The binder covers a surface of the DUF6924 domain-containing protein from Tessaracoccus aquimaris that is formed by a short helical stretch and the loops around it. The helix exposes several hydrophobic side chains, while the loops are rich in acidic and polar ones.

The target sequence is: MSEDIPLPEISSEIPPFIRTWFDDDQAWQSLLRDLAHQHLDQDFDTEYVTIIDDPAYQGMSAGDIIAKALAEAPETGLRWDYCLIADQRAMSAAEFPVLAAPVDAHRHSFRVFARDVAEVVLPIGVGATGWEQYANLDENGVMIPLNRQPPTEL

The starting design, an 89-residue minibinder, is: SSAFLRKFKKDMAELNANPSGFPKPKKRFKEISEEELREVLSSEEDFEELADLMREQAQKYIGNYPISMFFVLAIRKLKKERRKYLASQ

Predicted structure:
């Protein structure tokens, strides 16, 4: 019997992961499977995003989602500073390139394959990286994973 | 500071002197007793200091993914253990 361990509230440590395209549930289930089976060589706690699978989000852009979140935020403010969006492009392309969208409009957004989401979320969530470190993108705007790059020369 | 923190700092000095010799994770913290771990988990100050030290290591080794990610995952496990400790009080 598992112990009842309280989880953190939705936050930048477990950011929202928002479905915005509902026309293909098989693609969604495949994306969720990739999300559960990350390209990491080490075991980790698998609860690292907060899934939002609500048809009210159908077709919303990152800007729409962020504006909605700010309008609905409690008086203490929004509790996360970026979200992950599974839109039509994410579910229609190989490896499910989800959109990483910062609340701060001055920061760049980028794509990340579903199997590489933990490489973004886990370091950000503990303060080991800043957003700016996810700027090494391929020709399609998708993050080139750190675990598949040559070591950085000093 | 606690015995756990002193042992951790010594292990980090050894790592920083020879990062290419970084051992697999399960070997490094084998010598820490459950009492020493509980002592850290029971003190907010010691817990935060340990988390900060681990974060500094993850940041220091950002260009060396295996080392950096080891500390990222260690912080997450430490935070989970802290929540478990607090819930049991």

Every structure and outcome described here is computed, and none has been measured. At the start, binder helix 5 lies across target L122, P123 and V126, while helix 4 and the loop after it meet target V126 to T129. Each variant is made from, and compared with, the best design so far, called the reference.

The first mutation, F70E, replaces a helix 5 phenylalanine that only grazes target Q42. It is predicted to be neutral and is not kept. The glutamate stays just as peripheral, suggesting that this position contributes little in the starting pose.

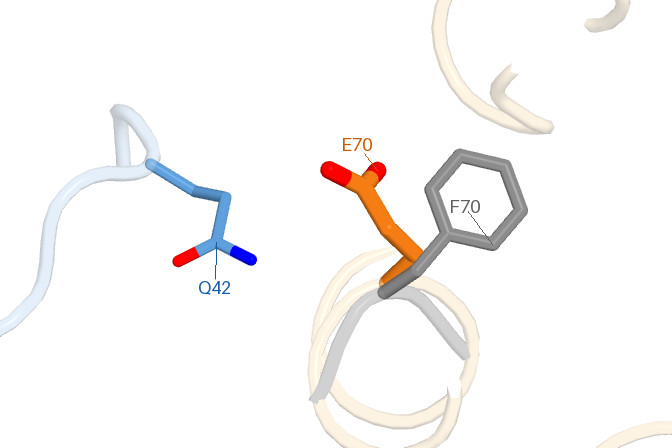
F70E beside target Q42, with the old side chain in gray, the new one in orange and target residues in blue. Only one of the repeated predictions is pictured each time, with dashes for its possible hydrogen bonds; a bond that most other predictions lack is treated as absent in the text.

Y65K removes a helix 5 tyrosine that rests against target E119, L146 and N147. Predicted affinity is essentially unchanged, so the reference stands. The lysine forms a salt bridge with E119 but leaves L146, and the pose shifts, taking binder Q59 away from target G127 and A128. These gains and losses may cancel.

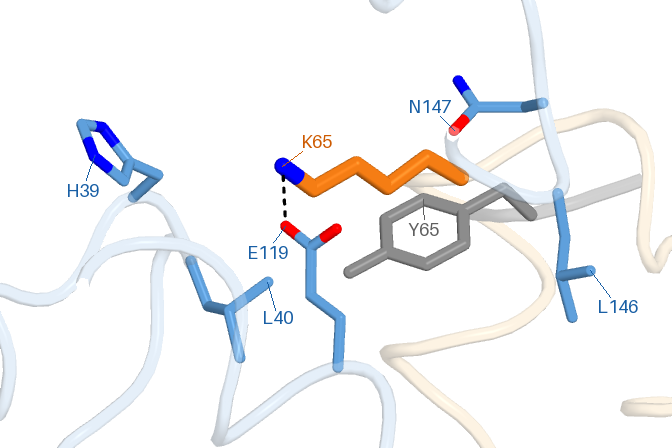
Y65K with target H39, L40, E119, L146 and N147.

Y65H puts a smaller ring against the same target residues. The mutation is predicted to be tolerated, without benefit, and is set aside. Histidine retains the packing on E119, L146 and N147, which probably explains the similar result.

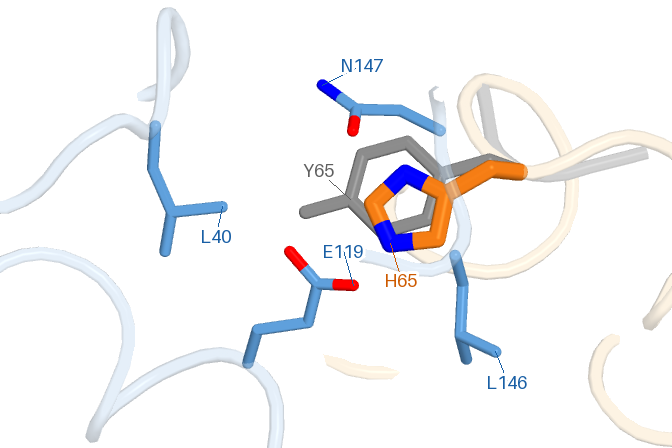
Y65H with target L40, E119, L146 and N147.

M12I/G63R alters a helix 1 methionine with no lasting target contact and a loop glycine at the fringe of target P151 and T152. The pair is predicted to boost binding and becomes the reference. R63 hydrogen-bonds to the backbone of target P150 and lies against P151, while binder M69 gains target L122. I12 remains outside the interface, making the arginine's reach the likelier cause, although neither mutation is tested alone.

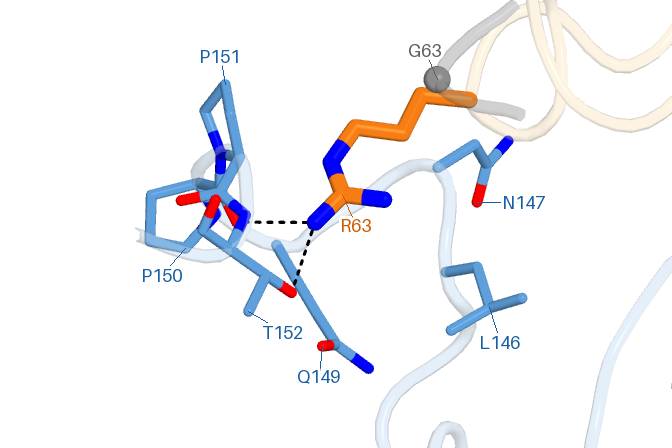
G63R near target L146, N147 and Q149 to T152, with the old binder superposed on the new pose.

In helix 5, M69S/L73F changes the residues that contact target L122 and F44, respectively. Predicted affinity decreases, and the pair is discarded. F73 reaches both L40 and F44, but S69 loses L122 and only brushes L40. The larger ring may fail to compensate for the lost methionine packing, or may itself fit poorly.

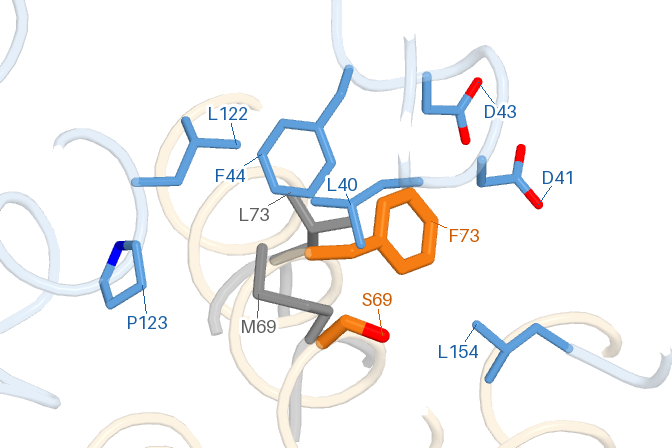
M69S/L73F with target L40, F44, L122 and neighboring residues.

R76H replaces a helix 5 arginine that hydrogen-bonds to the backbone of target E47 and leans on L122. It is predicted to be neutral, leaving the reference as it is. In a shifted pose, the histidine contacts target E13, T46, L122 and V126 and bonds to the L122 backbone, apparently trading one adequate arrangement for another.

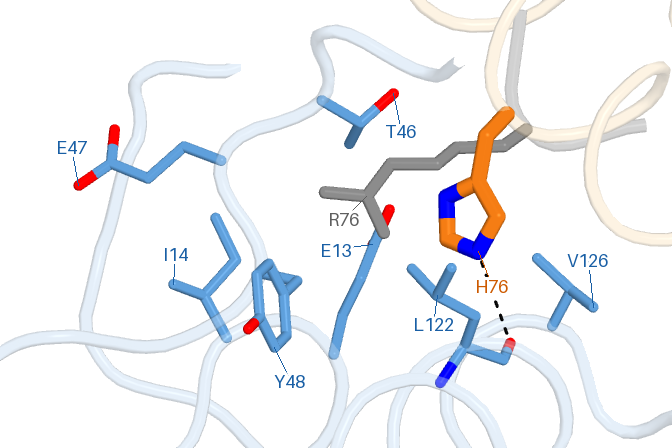
R76H with target E13, T46, E47, L122, V126 and neighboring residues.

Y65R acts on the tyrosine that lies against target E119, L146 and N147, and that here also bonds to the L146 backbone. This mutation is predicted to be advantageous and is carried forward. Arginine forms a salt bridge with E119 and hydrogen-bonds to the backbone of Q38 and H39, a combination that neither lysine nor histidine achieved. Elsewhere, binder F29 and F70 gain target F44, and binder K30 pairs with target D41. The benefit may lie partly in these more distant contacts.

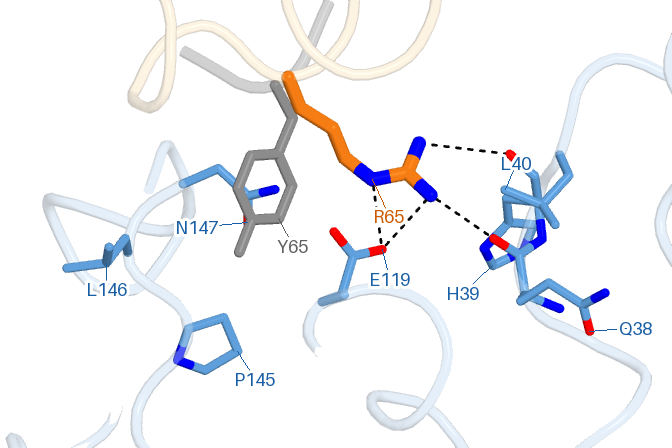
Y65R with target Q38, H39, E119, L146, N147 and neighboring residues.

K26R/K80N changes a helix 2 lysine at the margin of target D41 and a helix 5 lysine paired with target D45. The variant is predicted to diminish binding and is dropped. R26 forms salt bridges with D41 and D43, but N80 gives up D45, and binder R65 loses its bond to Q38. The new ion pairs seem not to repay these losses.

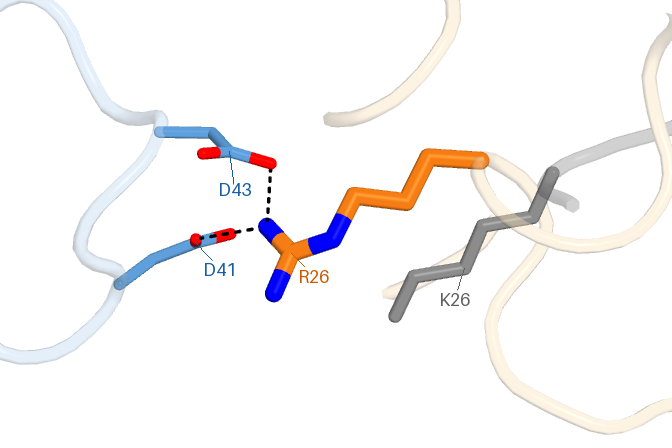
K26R with target D41 and D43.

G21A/R55L combines a helix 2 position away from the target with a helix 4 arginine that bonds to the backbone of target V126 and touches G127. Predicted affinity increases, making this the new reference. L55 settles on V126, G127 and A128, and binder L73 gains target L122. Leucine plausibly suits this uncharged patch, while A21, still out of contact, may steady its helix. Their contributions are not separated.

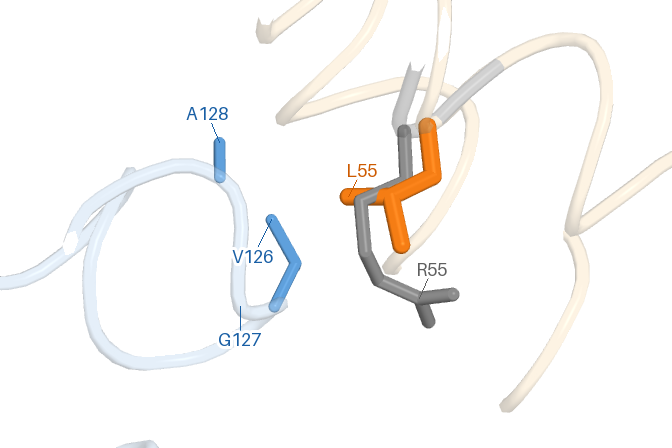
R55L with target V126, G127 and A128.

K30E/L55I alters that leucine together with the helix 2 lysine that pairs with target D41 and D43 and lies against F44. The combination is predicted to be deleterious and is not retained. E30 makes no stable contact, as might be expected of an acid facing acids, and I55 scarcely reaches V126 and G127. Binder F29 and F70 also lose F44. Either charge reversal or the different branching of isoleucine could be responsible.

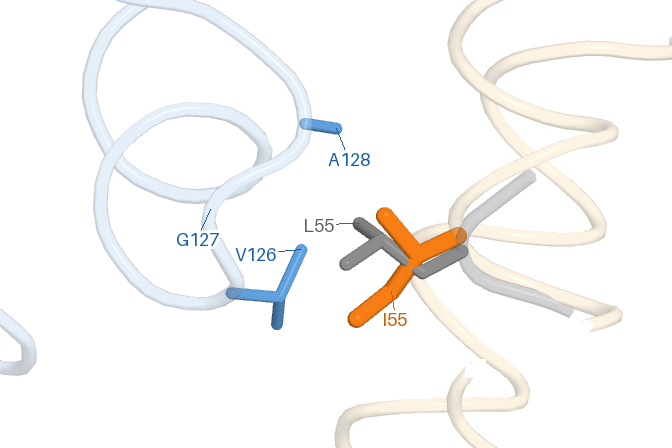
L55I with target V126, G127 and A128.

R63G/R65Y restores two starting residues. In the reference, R63 now bonds to the backbone of target L146, while R65 engages Q38, H39 and E119. The reversion is predicted to be damaging, so both arginines stay. Y65 contacts E119 and N147, but the backbone bonds of both arginines and the salt bridge disappear, and their joint loss may explain the decline.

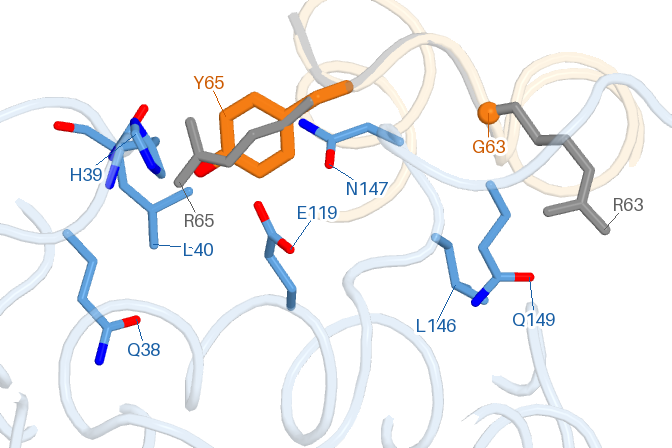
R63G/R65Y with target Q38, H39, E119, L146 and neighboring residues.

Q59N/L73V shortens a helix 4 glutamine, which bonds to the backbone of target G127 and touches A128, and the leucine spanning target F44 and L122. Predicted affinity decreases, and the reference is unchanged. N59 loses the hydrogen bond, while V73 contacts Q42 and F44 but no longer L122. Both side chains appear too short for their former roles.

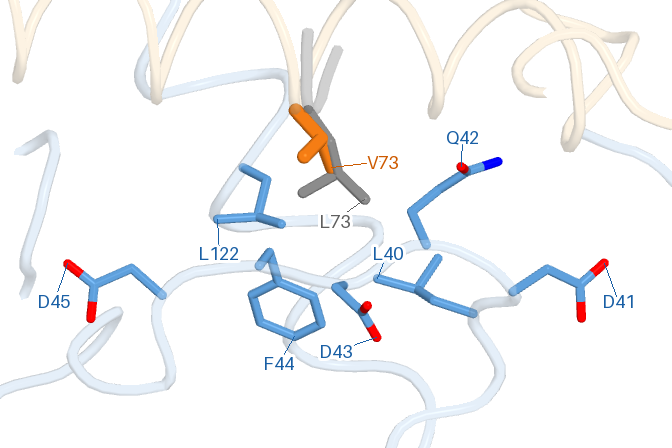
L73V with target Q42, F44, L122 and neighboring residues.

K30R keeps the positive charge of the lysine that engages target D41, D43 and F44. It is predicted to diminish binding and is rejected. The arginine holds no persistent target contact, and binder F29 and F70 again lose F44. Charge alone thus seems insufficient, and lysine may help to seat helix 2 against this loop.

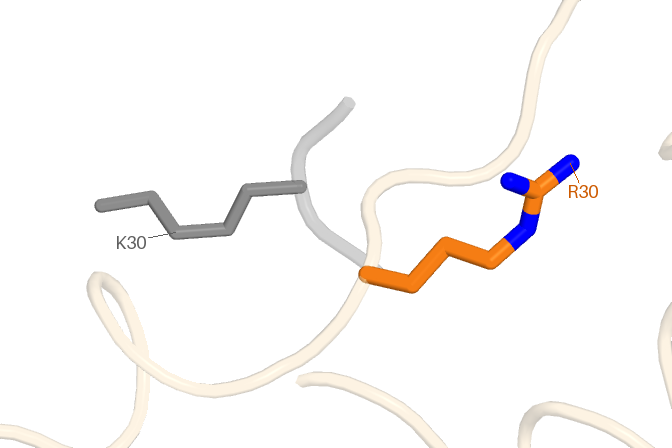
K30R with the old binder superposed on the new pose and no target residue near enough to draw.

L73S/I75E introduces polar residues where helix 5 meets target F44 and L122 through L73, and V126 through I75. Predicted affinity decreases sharply, and neither mutation is kept. S73 retains only F44, and E75 hardly touches V126. Stripping hydrophobic packing from the center of the interface, with a charge placed beside a valine, is the likely cost.

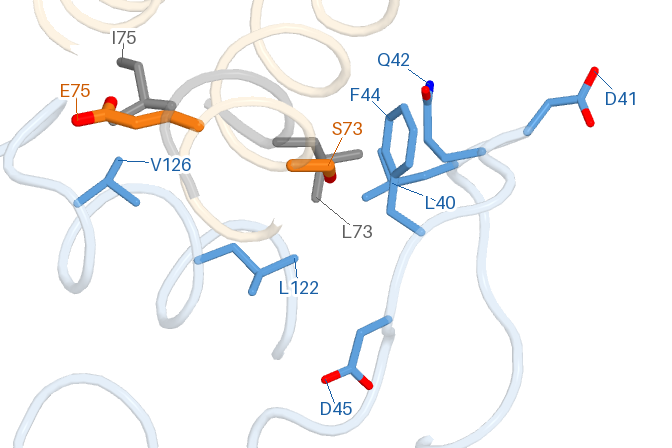
L73S/I75E with target F44, L122, V126 and neighboring residues.

R63K replaces the loop arginine bonded to the backbone of target L146. The predicted effect is neutral, and arginine is retained. Lysine only skims L146, N147 and Q149, so that particular hydrogen bond appears dispensable.

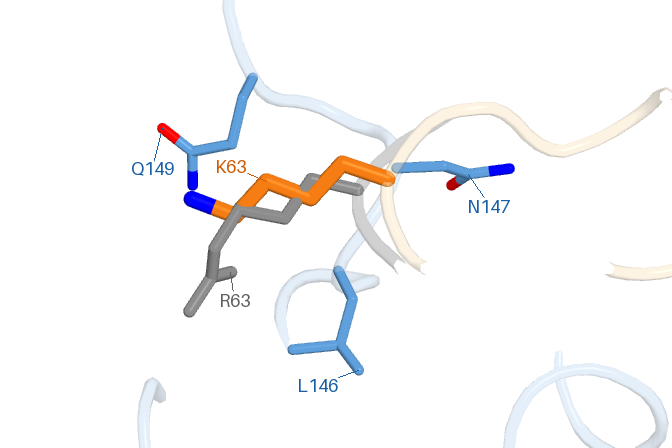
R63K with target L146, N147 and Q149.

R65A truncates the arginine that engages target Q38, H39 and E119. It is predicted to be tolerated, with no gain, and is not adopted. Alanine touches only N147, while binder I62 gains target L146 and binder M69 exchanges L40 for P123. The contacts do not fully explain why so much can be lost, but the result cautions against crediting the earlier Y65R gain to the arginine's own bonds.

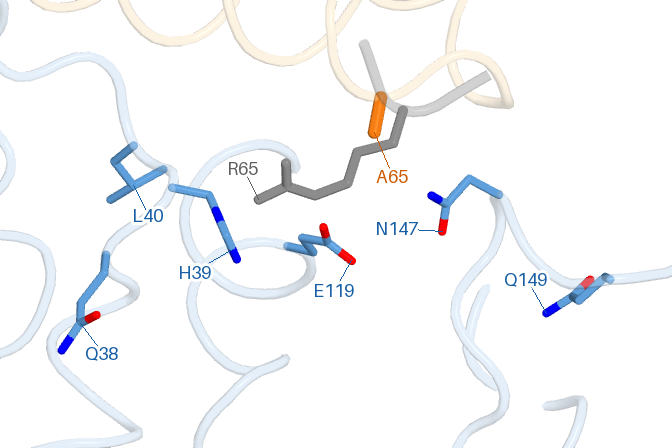
R65A with target Q38, H39, E119, N147 and neighboring residues.

A74L enlarges a helix 5 alanine at the edge of target F44. The mutation is predicted to be deleterious and is left out. Leucine does pack against F44, but binder K30 loses its salt bridge to D41, L55 loses G127, and R76 loses its bond to the D45 backbone. The added bulk may disturb how the neighboring residues sit.

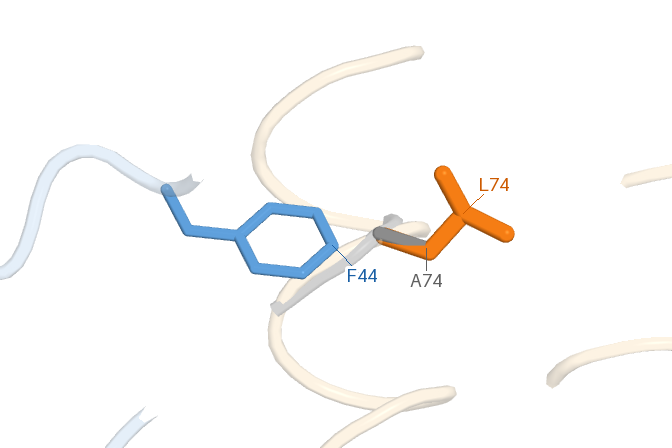
A74L with target F44.

The best design overall carries M12I/G21A/R55L/G63R/Y65R. Its interface is modelled with confidence, and it is predicted to bind far better than the starting design.

Its sequence is: SSAFLRKFKKDIAELNANPSAFPKPKKRFKEISEEELREVLSSEEDFEELADLMLEQAQKYIRNRPISMFFVLAIRKLKKERRKYLASQ

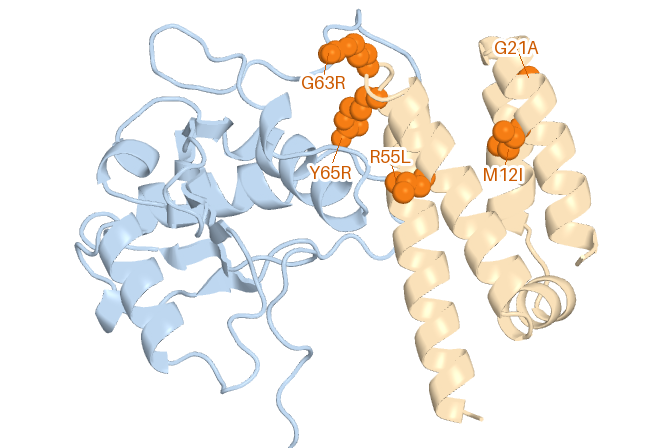
The final complex, with the target in pale blue, the binder in pale orange and side chains that differ from the start as orange spheres.

The predictions favor a hydrophobic center on this target. Binder M69, V72, L73 and I75 cover target L40, F44, L122, P123 and V126, with F29 and F70 also enclosing F44. Leucine appears well suited to position 73 and to position 55, over target V126 to A128, and glutamine at 59 is long enough to reach the G127 backbone. At the acidic rim, the models prefer lysine at binder position 30, facing target D41 and D43, and support keeping K80 opposite D45. Positions 63, 65 and 76 are more permissive: arginine serves at each, but each accepts an alternative, although returning 63 and 65 together to glycine and tyrosine is disfavored. The predictions argue against small or polar residues in the hydrophobic center, arginine or an acid at position 30, and leucine's added bulk at 74, bearing in mind that several of these preferences rest on paired mutations.